# Reshaping a minibinder against a VOC domain protein

The target was a VOC domain-containing protein from Actinomycetes. Its site consisted of beta strands bearing aromatic side chains, bordered by loops containing several acidic residues.

Target sequence: MRILGLTYVGSHTSNRHAMSQFVTDVLGLDPQAVEGSTADFFALPDGASMAVADTDPGDVDERTVGFRVADVVVAWEELKAAGIETDPEINENSRYRYVHFRAPDGRLYELVEDRDAS

Starting sequence of the 90-residue minibinder: NDDDEELAGMNNDQYFRRAAKLIRQIVRRISEPDVSEEEAEELLAQAERYREAARRRGLRLFELFALDSLVRAARRAFAALLRELRRRRQ

Predicted structure:
Amino acid sequence: MRILGLTYVGSHTSNRHAMSQFVTDVLGLDPQAVEGSTADFFALPDGASMAVADTDPGDVDERTVGFRVADVVVAWEELKAAGIETDPEINENSRYRYVHFRAPDGRLYELVEDRDAS
Amino acid sequence: NDDDEELAGMNNDQYFRRAAKLIRQIVRRISEPDVSEEEAEELLAQAERYREAARRRGLRLFELFALDSLVRAARRAFAALLRELRRRRQ
């Protein structure tokens, strides 16, 4: 498959307030509104998103990652050929075609292809 | 229940917005002083079901992250309730 970059990184952390302030004040990323969410979202210059939210006390920090790919169908077939657990079909909306998979760390990841605007 | 049936008829954008609203209401209800342990446990289980259904529907990863953050808030509210109930028994 051909990875083009990251589309999304989400972090659950025990230090949400300090992390979100750091992202805004030190890293200088702009807040991104996501209707319905209590998490903090930030836009990167390349169009990717970062999210920060609380985790439960005593839990380890967790991250979720989305990758942008040139061709999600090809990438999905390569994941299946490698024995990786994936969604049973490609998901679509008006802007994206995408699929989830379980990496060896047991966490959910995403492959995303931008659709042409028409 | 009636909410589950309503949600089943929605597309994924509608589902995300409605599930997020319902889980926020669950967090508020579990945080109220008159909630019973039994009611709070049922509400938390319902919030977990909304998140699981979102995963089965194939919502985008950032939407799944947002719903997971709300479910974690509900879990924290439930944990706080259990601590308060233990204090009252002492």

Nothing was measured in the lab: every structure was predicted, and each outcome was judged by a computed interface score.

The binder met the site mainly through its fourth helix and the preceding loop. Each trial was built on the working design, the best so far, and compared with it. Substitutions and position numbers always refer to the binder.

## The loop and the fourth helix

Trial 1 changed R to K at positions 60 and 75. R60 had rested against target Y98, E110 and V112, forming a salt bridge with E110, while R75 only grazed target D56. The variant scored far below the working design, and the model could not place it reliably. Lysine preserves charge but lacks arginine's flat guanidinium group, so charge alone was apparently insufficient at one or both positions.

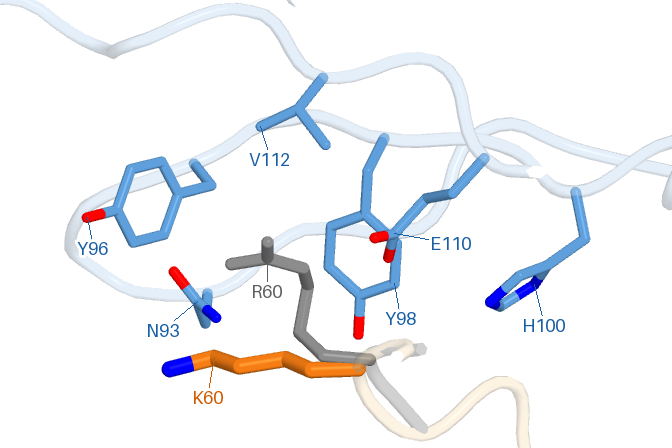
R to K at position 60, overlaid on the earlier pose near target Y98, E110 and V112, with the old side chain gray, the new one orange and target residues blue. Throughout, dashed lines are the polar contacts of just the one model drawn; the text goes by what most predictions agree on, which may be fewer bonds.

Trial 2 made E to D at position 38, which had no lasting target contact, and F to R at position 62, which had leaned on target Y8 and V34. The score was essentially unchanged, and the working design stayed. R62 lay against target Y8 and F41 and hydrogen-bonded to Q32. Arginine's long stem can cover aromatic rings, which may explain how it replaced phenylalanine.

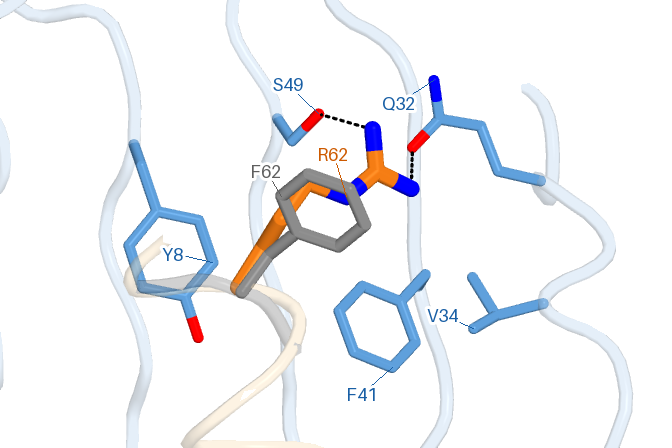
F to R at position 62, with target Y8, Q32, V34 and F41.

Trial 3 combined F to S at position 62, F to Y at position 65 and L to I at position 70. F62 had touched target Y8 and V34, and L70 target T38. F65 had nestled among target Y8, G10, S11, H12, A39, A51 and A53. The result was far inferior by the score, with no dependable pose. Serine may have left Y8 uncovered, or tyrosine's hydroxyl may have crowded the hollow around position 65.

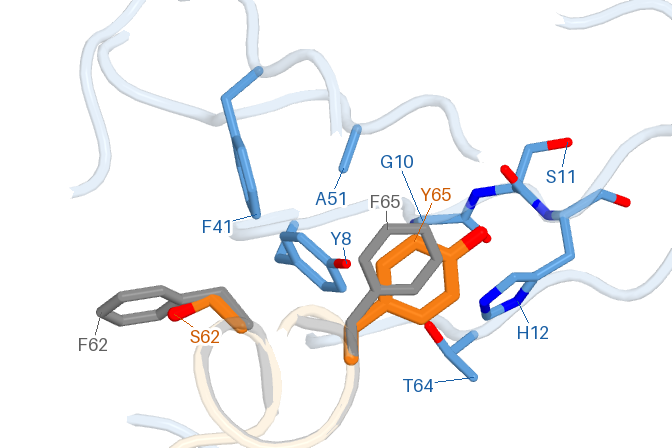
F to Y at position 65 and F to S at position 62, overlaid on the earlier pose near target Y8, H12 and F41.

Trial 4 brought Q to S at position 25, R to N at position 60 and L to A at position 61. Q25 had no regular partner, and R60 had paired with target E110. L61 had sat among target Y8, T64, V65, L108, Y109 and E110, its backbone hydrogen-bonded to E110. This scored far below the working design and left the placement uncertain. Shortening two adjacent side chains probably removed much of the central packing.

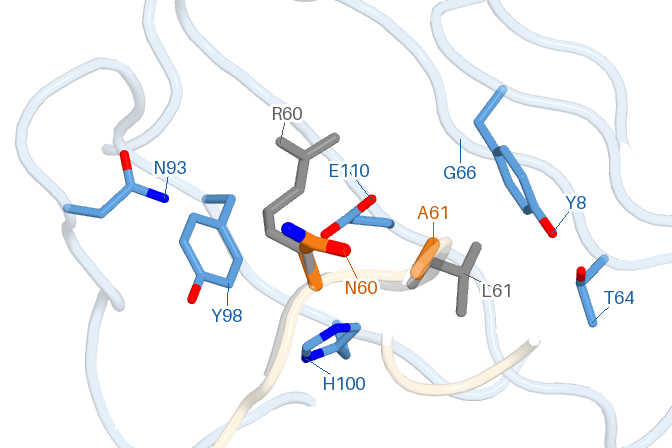
L to A at position 61 and R to N at position 60, overlaid on the earlier pose near target Y8, Y98 and E110.

Trial 5 changed L to Y at position 59, whose backbone had hydrogen-bonded to target H100, and D to T at position 68, which had hydrogen-bonded to target H12. The score fell far below the working design's, and no trustworthy pose emerged. Tyrosine retains the same backbone groups, so the old contacts offered little explanation, though its bulk may have disturbed the loop.

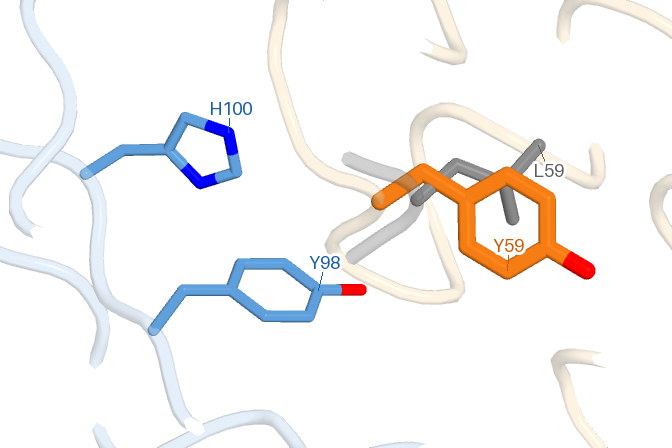
L to Y at position 59, with target Y98 and H100.

## The flanking helices and the rim

Trial 6 made R to K at position 24, R to L at position 55 and D to Y at position 68. R24 had hydrogen-bonded to the backbone of target G36, and D68 to target H12. R55 had touched target L108 and formed a salt bridge with D87, close to the like-charged R102. The variant was inferior by the score. K24 and Y68 found no stable partners, and L55 merely brushed target L108. Losing these polar links, along with some packing elsewhere, probably loosened the interface.

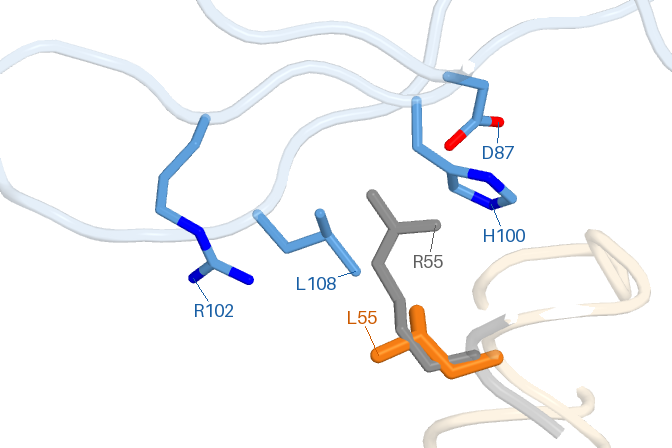
R to L at position 55, with target D87, R102 and L108.

Trial 7 changed A to L at position 66, which had touched target S37 and F41, and F to E at position 78, which had no sustained contact. It scored above the working design and replaced it. L66 rested on target V34 and F41, while E78 stayed clear of the target. Binder D13 gained hydrogen bonds to target S94, and binder R24 shifted from target G36 to E35. Leucine plausibly filled the hydrophobic patch better, though it was not tested alone.

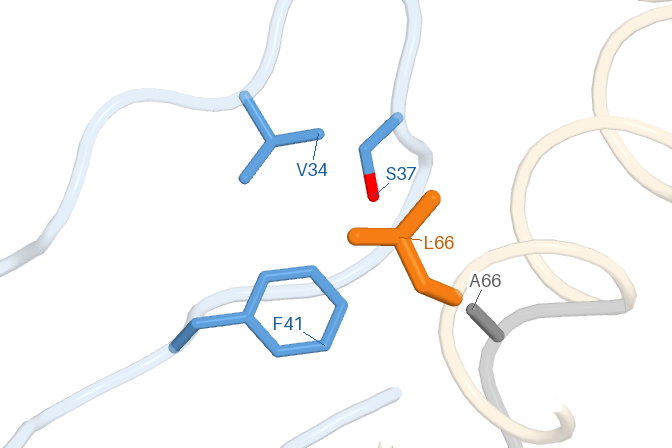
A to L at position 66, with target V34, S37 and F41.

Trial 8 combined R to D at position 60, L to A at position 66 and A to N at position 73. R60 had paired with target E110, L66 had covered V34 and F41, and A73 had skimmed G36 and T38. The design was far inferior by the score and could not be positioned with confidence. Alanine at 66 had supported a pose before, so repulsion between binder D60 and target E110 was a likelier cause.

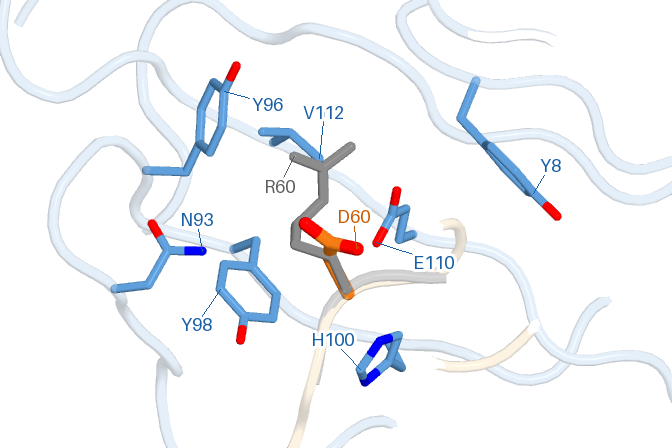
R to D at position 60, overlaid on the earlier pose near target Y98, E110 and V112.

Trial 9 introduced D to E at position 13, L to I at position 59 and R to Y at position 60. D13 had touched target N93 and hydrogen-bonded to S94, L59 had bonded to target H100, and R60 had lain across target Y98, E110 and V112. It scored far below the working design, without a reliable pose. A branched side chain beside a rigid ring may have strained the loop.

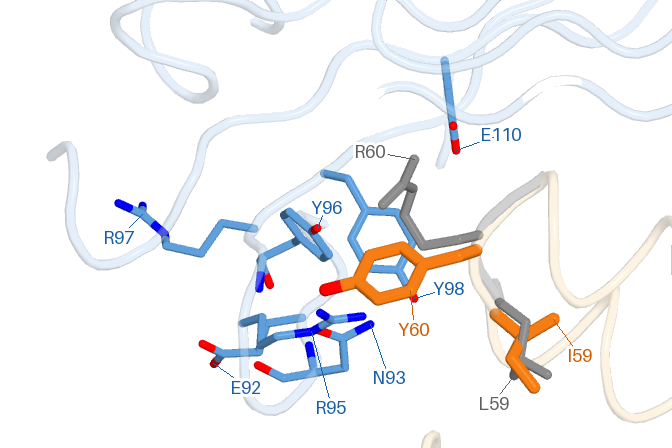
R to Y at position 60 and L to I at position 59, overlaid on the earlier pose near target Y96, Y98 and E110.

## Around target Y8

Trial 10 changed D to S at position 3, which had no persistent contact, and F to R at position 62, which now touched target Y8, F41 and S49. It scored level with the working design and was not kept. R62 again covered target Y8 and F41 and hydrogen-bonded to Q32, while binder R72 lost its bond to target H12. Gains and losses may have cancelled.

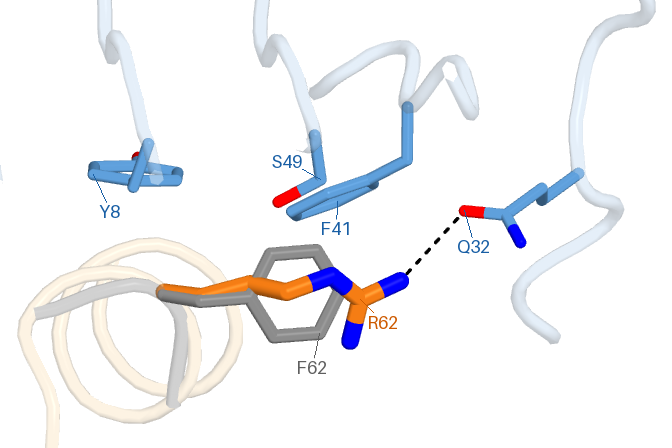
F to R at position 62, with target Y8, Q32, F41 and S49.

Trial 11 made N to T at position 11, F to R at position 62 and D to S at position 68. N11 had no regular partner, F62 had rested on target Y8, F41 and S49, and D68 only grazed target H12. Superior by the score, this became the working design. R62 kept the aromatic packing and hydrogen-bonded to target Q32 and S49, and binder N12 gained a bond to the backbone of target E92. T11 and S68 made no lasting contacts. Since R62 had brought no gain earlier, its companions probably contributed indirectly.

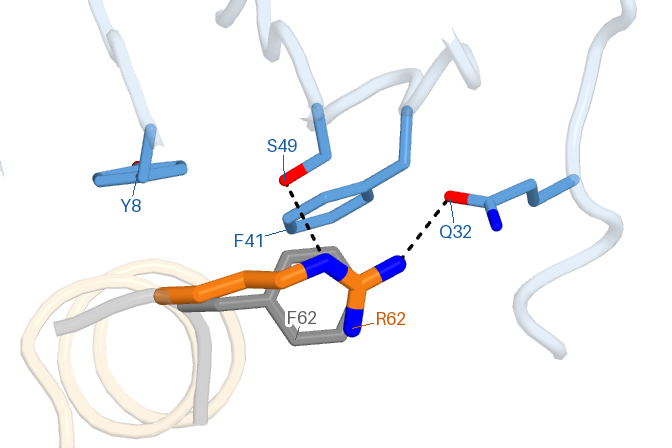
F to R at position 62, beside target Y8, Q32, F41 and S49.

Trial 12 combined L to H at position 61, E to W at position 63 and R to K at position 72. L61 had filled the pocket by target Y8 and L108, and E63 had brushed target N93. R72 had hydrogen-bonded to target H12, T38 and D54 and formed a salt bridge with D59. The variant scored far below the working design, its pose unresolved. Polar histidine may have suited the pocket poorly, and lysine may not have sustained arginine's network.

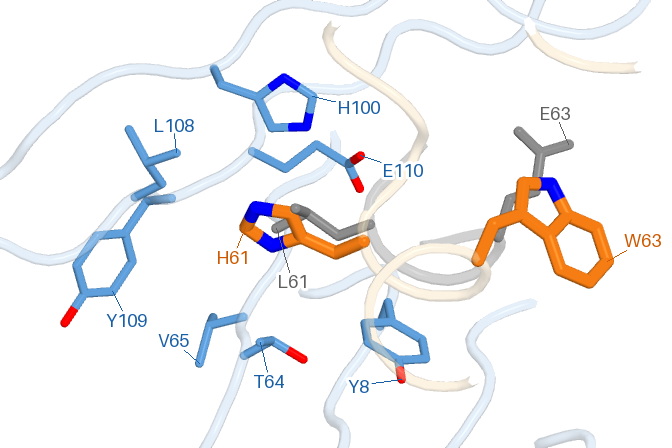
L to H at position 61 and E to W at position 63, with target Y8, L108 and E110.

## Along target Y98 and H100

Trial 13 changed D to N at position 13, R to E at position 55 and L to G at position 59. D13 had hydrogen-bonded to target S94, R55 had sat near target R102, and L59 had bonded to target H100. The outcome was far inferior by the score. E55 formed a salt bridge with target R102 and G59 kept the backbone bond, but binder N12 and N13 lost their hold on target E92 and S94. That loss, or glycine's flexibility, may have outweighed the new charge pair.

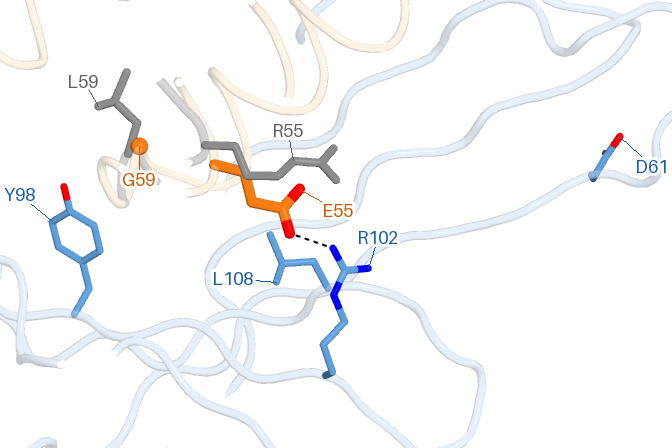
R to E at position 55 and L to G at position 59, with target Y98, R102 and L108.

Trial 14 made G to S at position 58, L to F at position 59 and L to I at position 70. The backbones of G58 and L59 had hydrogen-bonded to target Y98 and H100, and L70 had touched target G36. It scored below the working design. Both backbone bonds survived, but I70 scarcely reached target G36, and binder N12 let go of target E92. Small shifts at the edges may have been responsible.

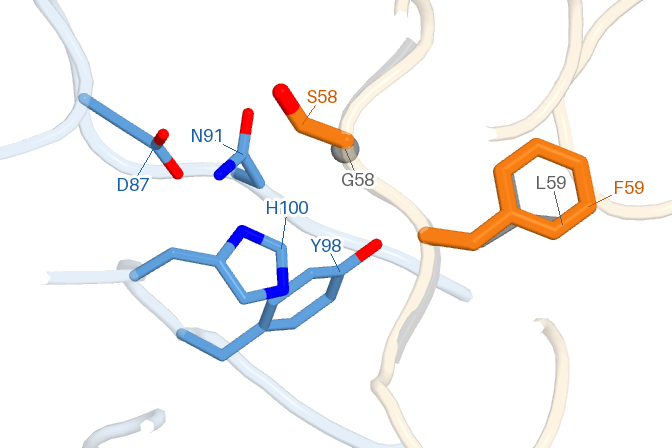
G to S at position 58 and L to F at position 59, with target Y98 and H100.

Trial 15 brought R to E at position 55, R to M at position 60 and R to H at position 76. R55 had neighbored target R102, R60 had paired with E110, and R76 had formed salt bridges with D54 and D56. The score was comparable, so the working design stood. E55 and H76 made only glancing contacts, while M60 spread over target Y96, Y98, E110 and V112. Methionine's packing may have offset the missing salt bridges.

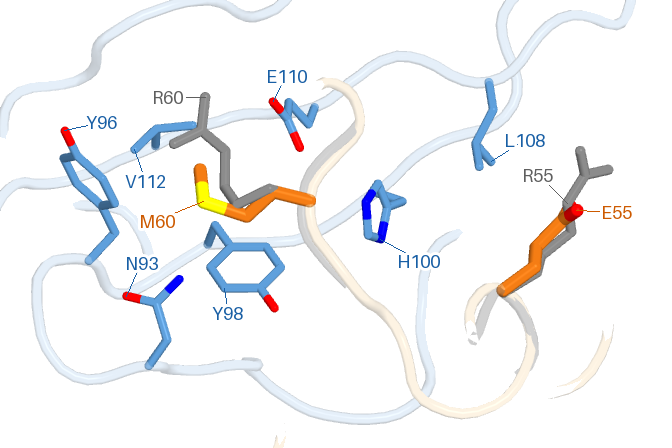
R to M at position 60 and R to E at position 55, with target Y96, Y98, E110 and V112.

Trial 16 changed R to Q at position 60, R to Y at position 62 and L to S at position 70. R60 had touched target Y98, E110 and V112, R62 had engaged Y8, F41, Q32 and S49, and L70 had rested on G36. This scored far below the working design. Q60 hydrogen-bonded to target N93 but left E110 and V112, Y62 retained only target Y8, and S70 bonded to target T38 through its backbone. The new bonds apparently could not repay the lost packing.

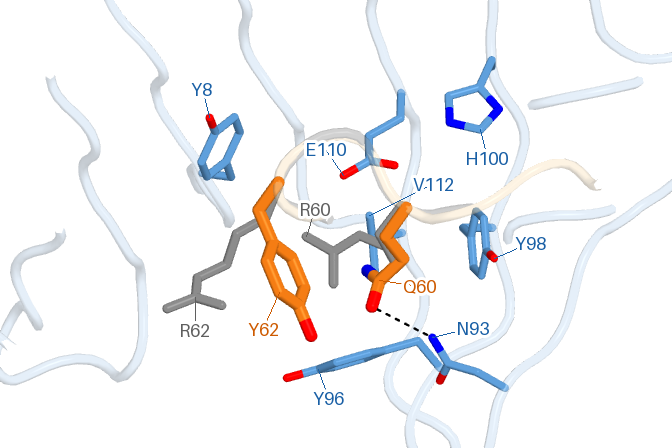
R to Q at position 60 and R to Y at position 62, with target Y8, N93, Y98 and E110.

## The periphery and the central pocket

Trial 17 made D to E at position 4, A to M at position 19 and Y to R at position 50, none of which had consistently touched the target. The variant scored above the working design and took its place. The new residues also stayed off the target, so contacts did not explain the gain.

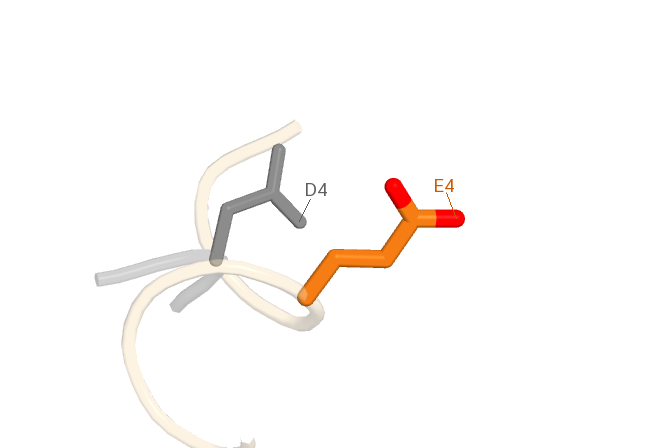
D to E at position 4, with no target residue close enough to draw.

Trial 18 combined D to Q at position 13, G to F at position 58 and L to N at position 70. These had contacted target S94, Y98 and G36, respectively. The result was far inferior by the score, and its placement was unreliable. Glycine permits backbone angles that other residues resist, so phenylalanine may have distorted the loop.

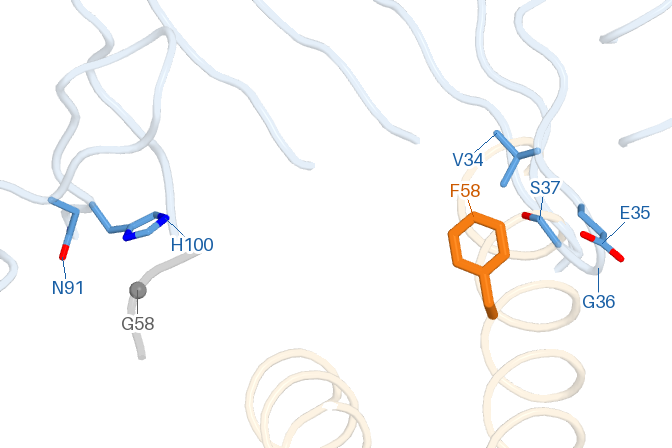
G to F at position 58, overlaid on the earlier pose, with target G36, N91 and H100.

Trial 19 changed R to K at position 24, R to Q at position 60 and L to V at position 61. R24 had bonded to the backbone of target E35, R60 had paired with E110, and L61 had touched Y8, T64, H100, L108, Y109 and E110. It scored far below the working design. K24 only skimmed the target, and Q60 hydrogen-bonded to target N93 and E110 but missed V112. V61 no longer reached target H100, L108 or Y109, suggesting an underfilled pocket.

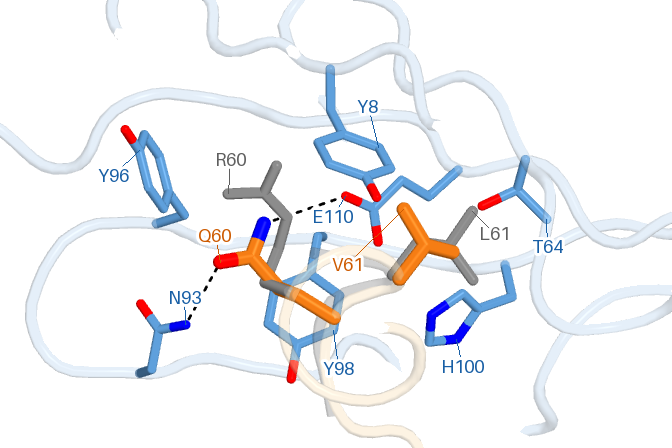
L to V at position 61 and R to Q at position 60, with target Y8, Y98, H100 and E110.

## What the predictions favored

The best design came from trial 17 and carried the substitutions of trials 7, 11 and 17. It scored far above the start, with a confidently predicted interface.

Final sequence: NDDEEELAGMTNDQYFRRMAKLIRQIVRRISEPDVSEEEAEELLAQAERRREAARRRGLRLRELFLLSSLVRAARRAEAALLRELRRRRQ

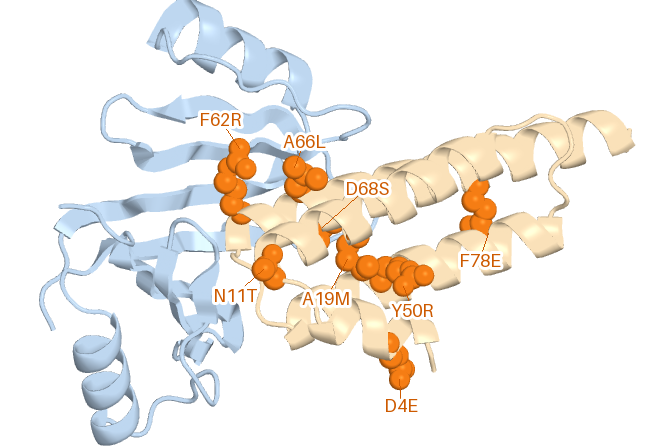
The whole final complex, with the target pale blue, the binder pale orange and side chains that differ from the start as orange spheres.

Because substitutions came in groups, individual preferences remained inferences. The predictions favored a hydrophobic center on the binder: leucine at 61 beside target Y8 and L108, phenylalanine at 65 over target G10 and A51, and leucine at 66 against target V34 and F41. Position 62 accepted phenylalanine or arginine against target Y8.

In the binder's loop, they favored G58 and L59, backbone-bonded to target Y98 and H100. Position 60 suited arginine, or possibly methionine, reaching across target Y98, E110 and V112. At the rim, the favored design used binder D13 against target S94, R24 against E35, L70 against G36, and R72 and R76 toward the acidic loop around D54 and D56.

The changes to avoid, by these predictions, were short, acidic or aromatic residues at 60, smaller or polar residues at 61, and replacements at 13, 58 or 59. Even lysine for arginine appeared only in variants that scored lower.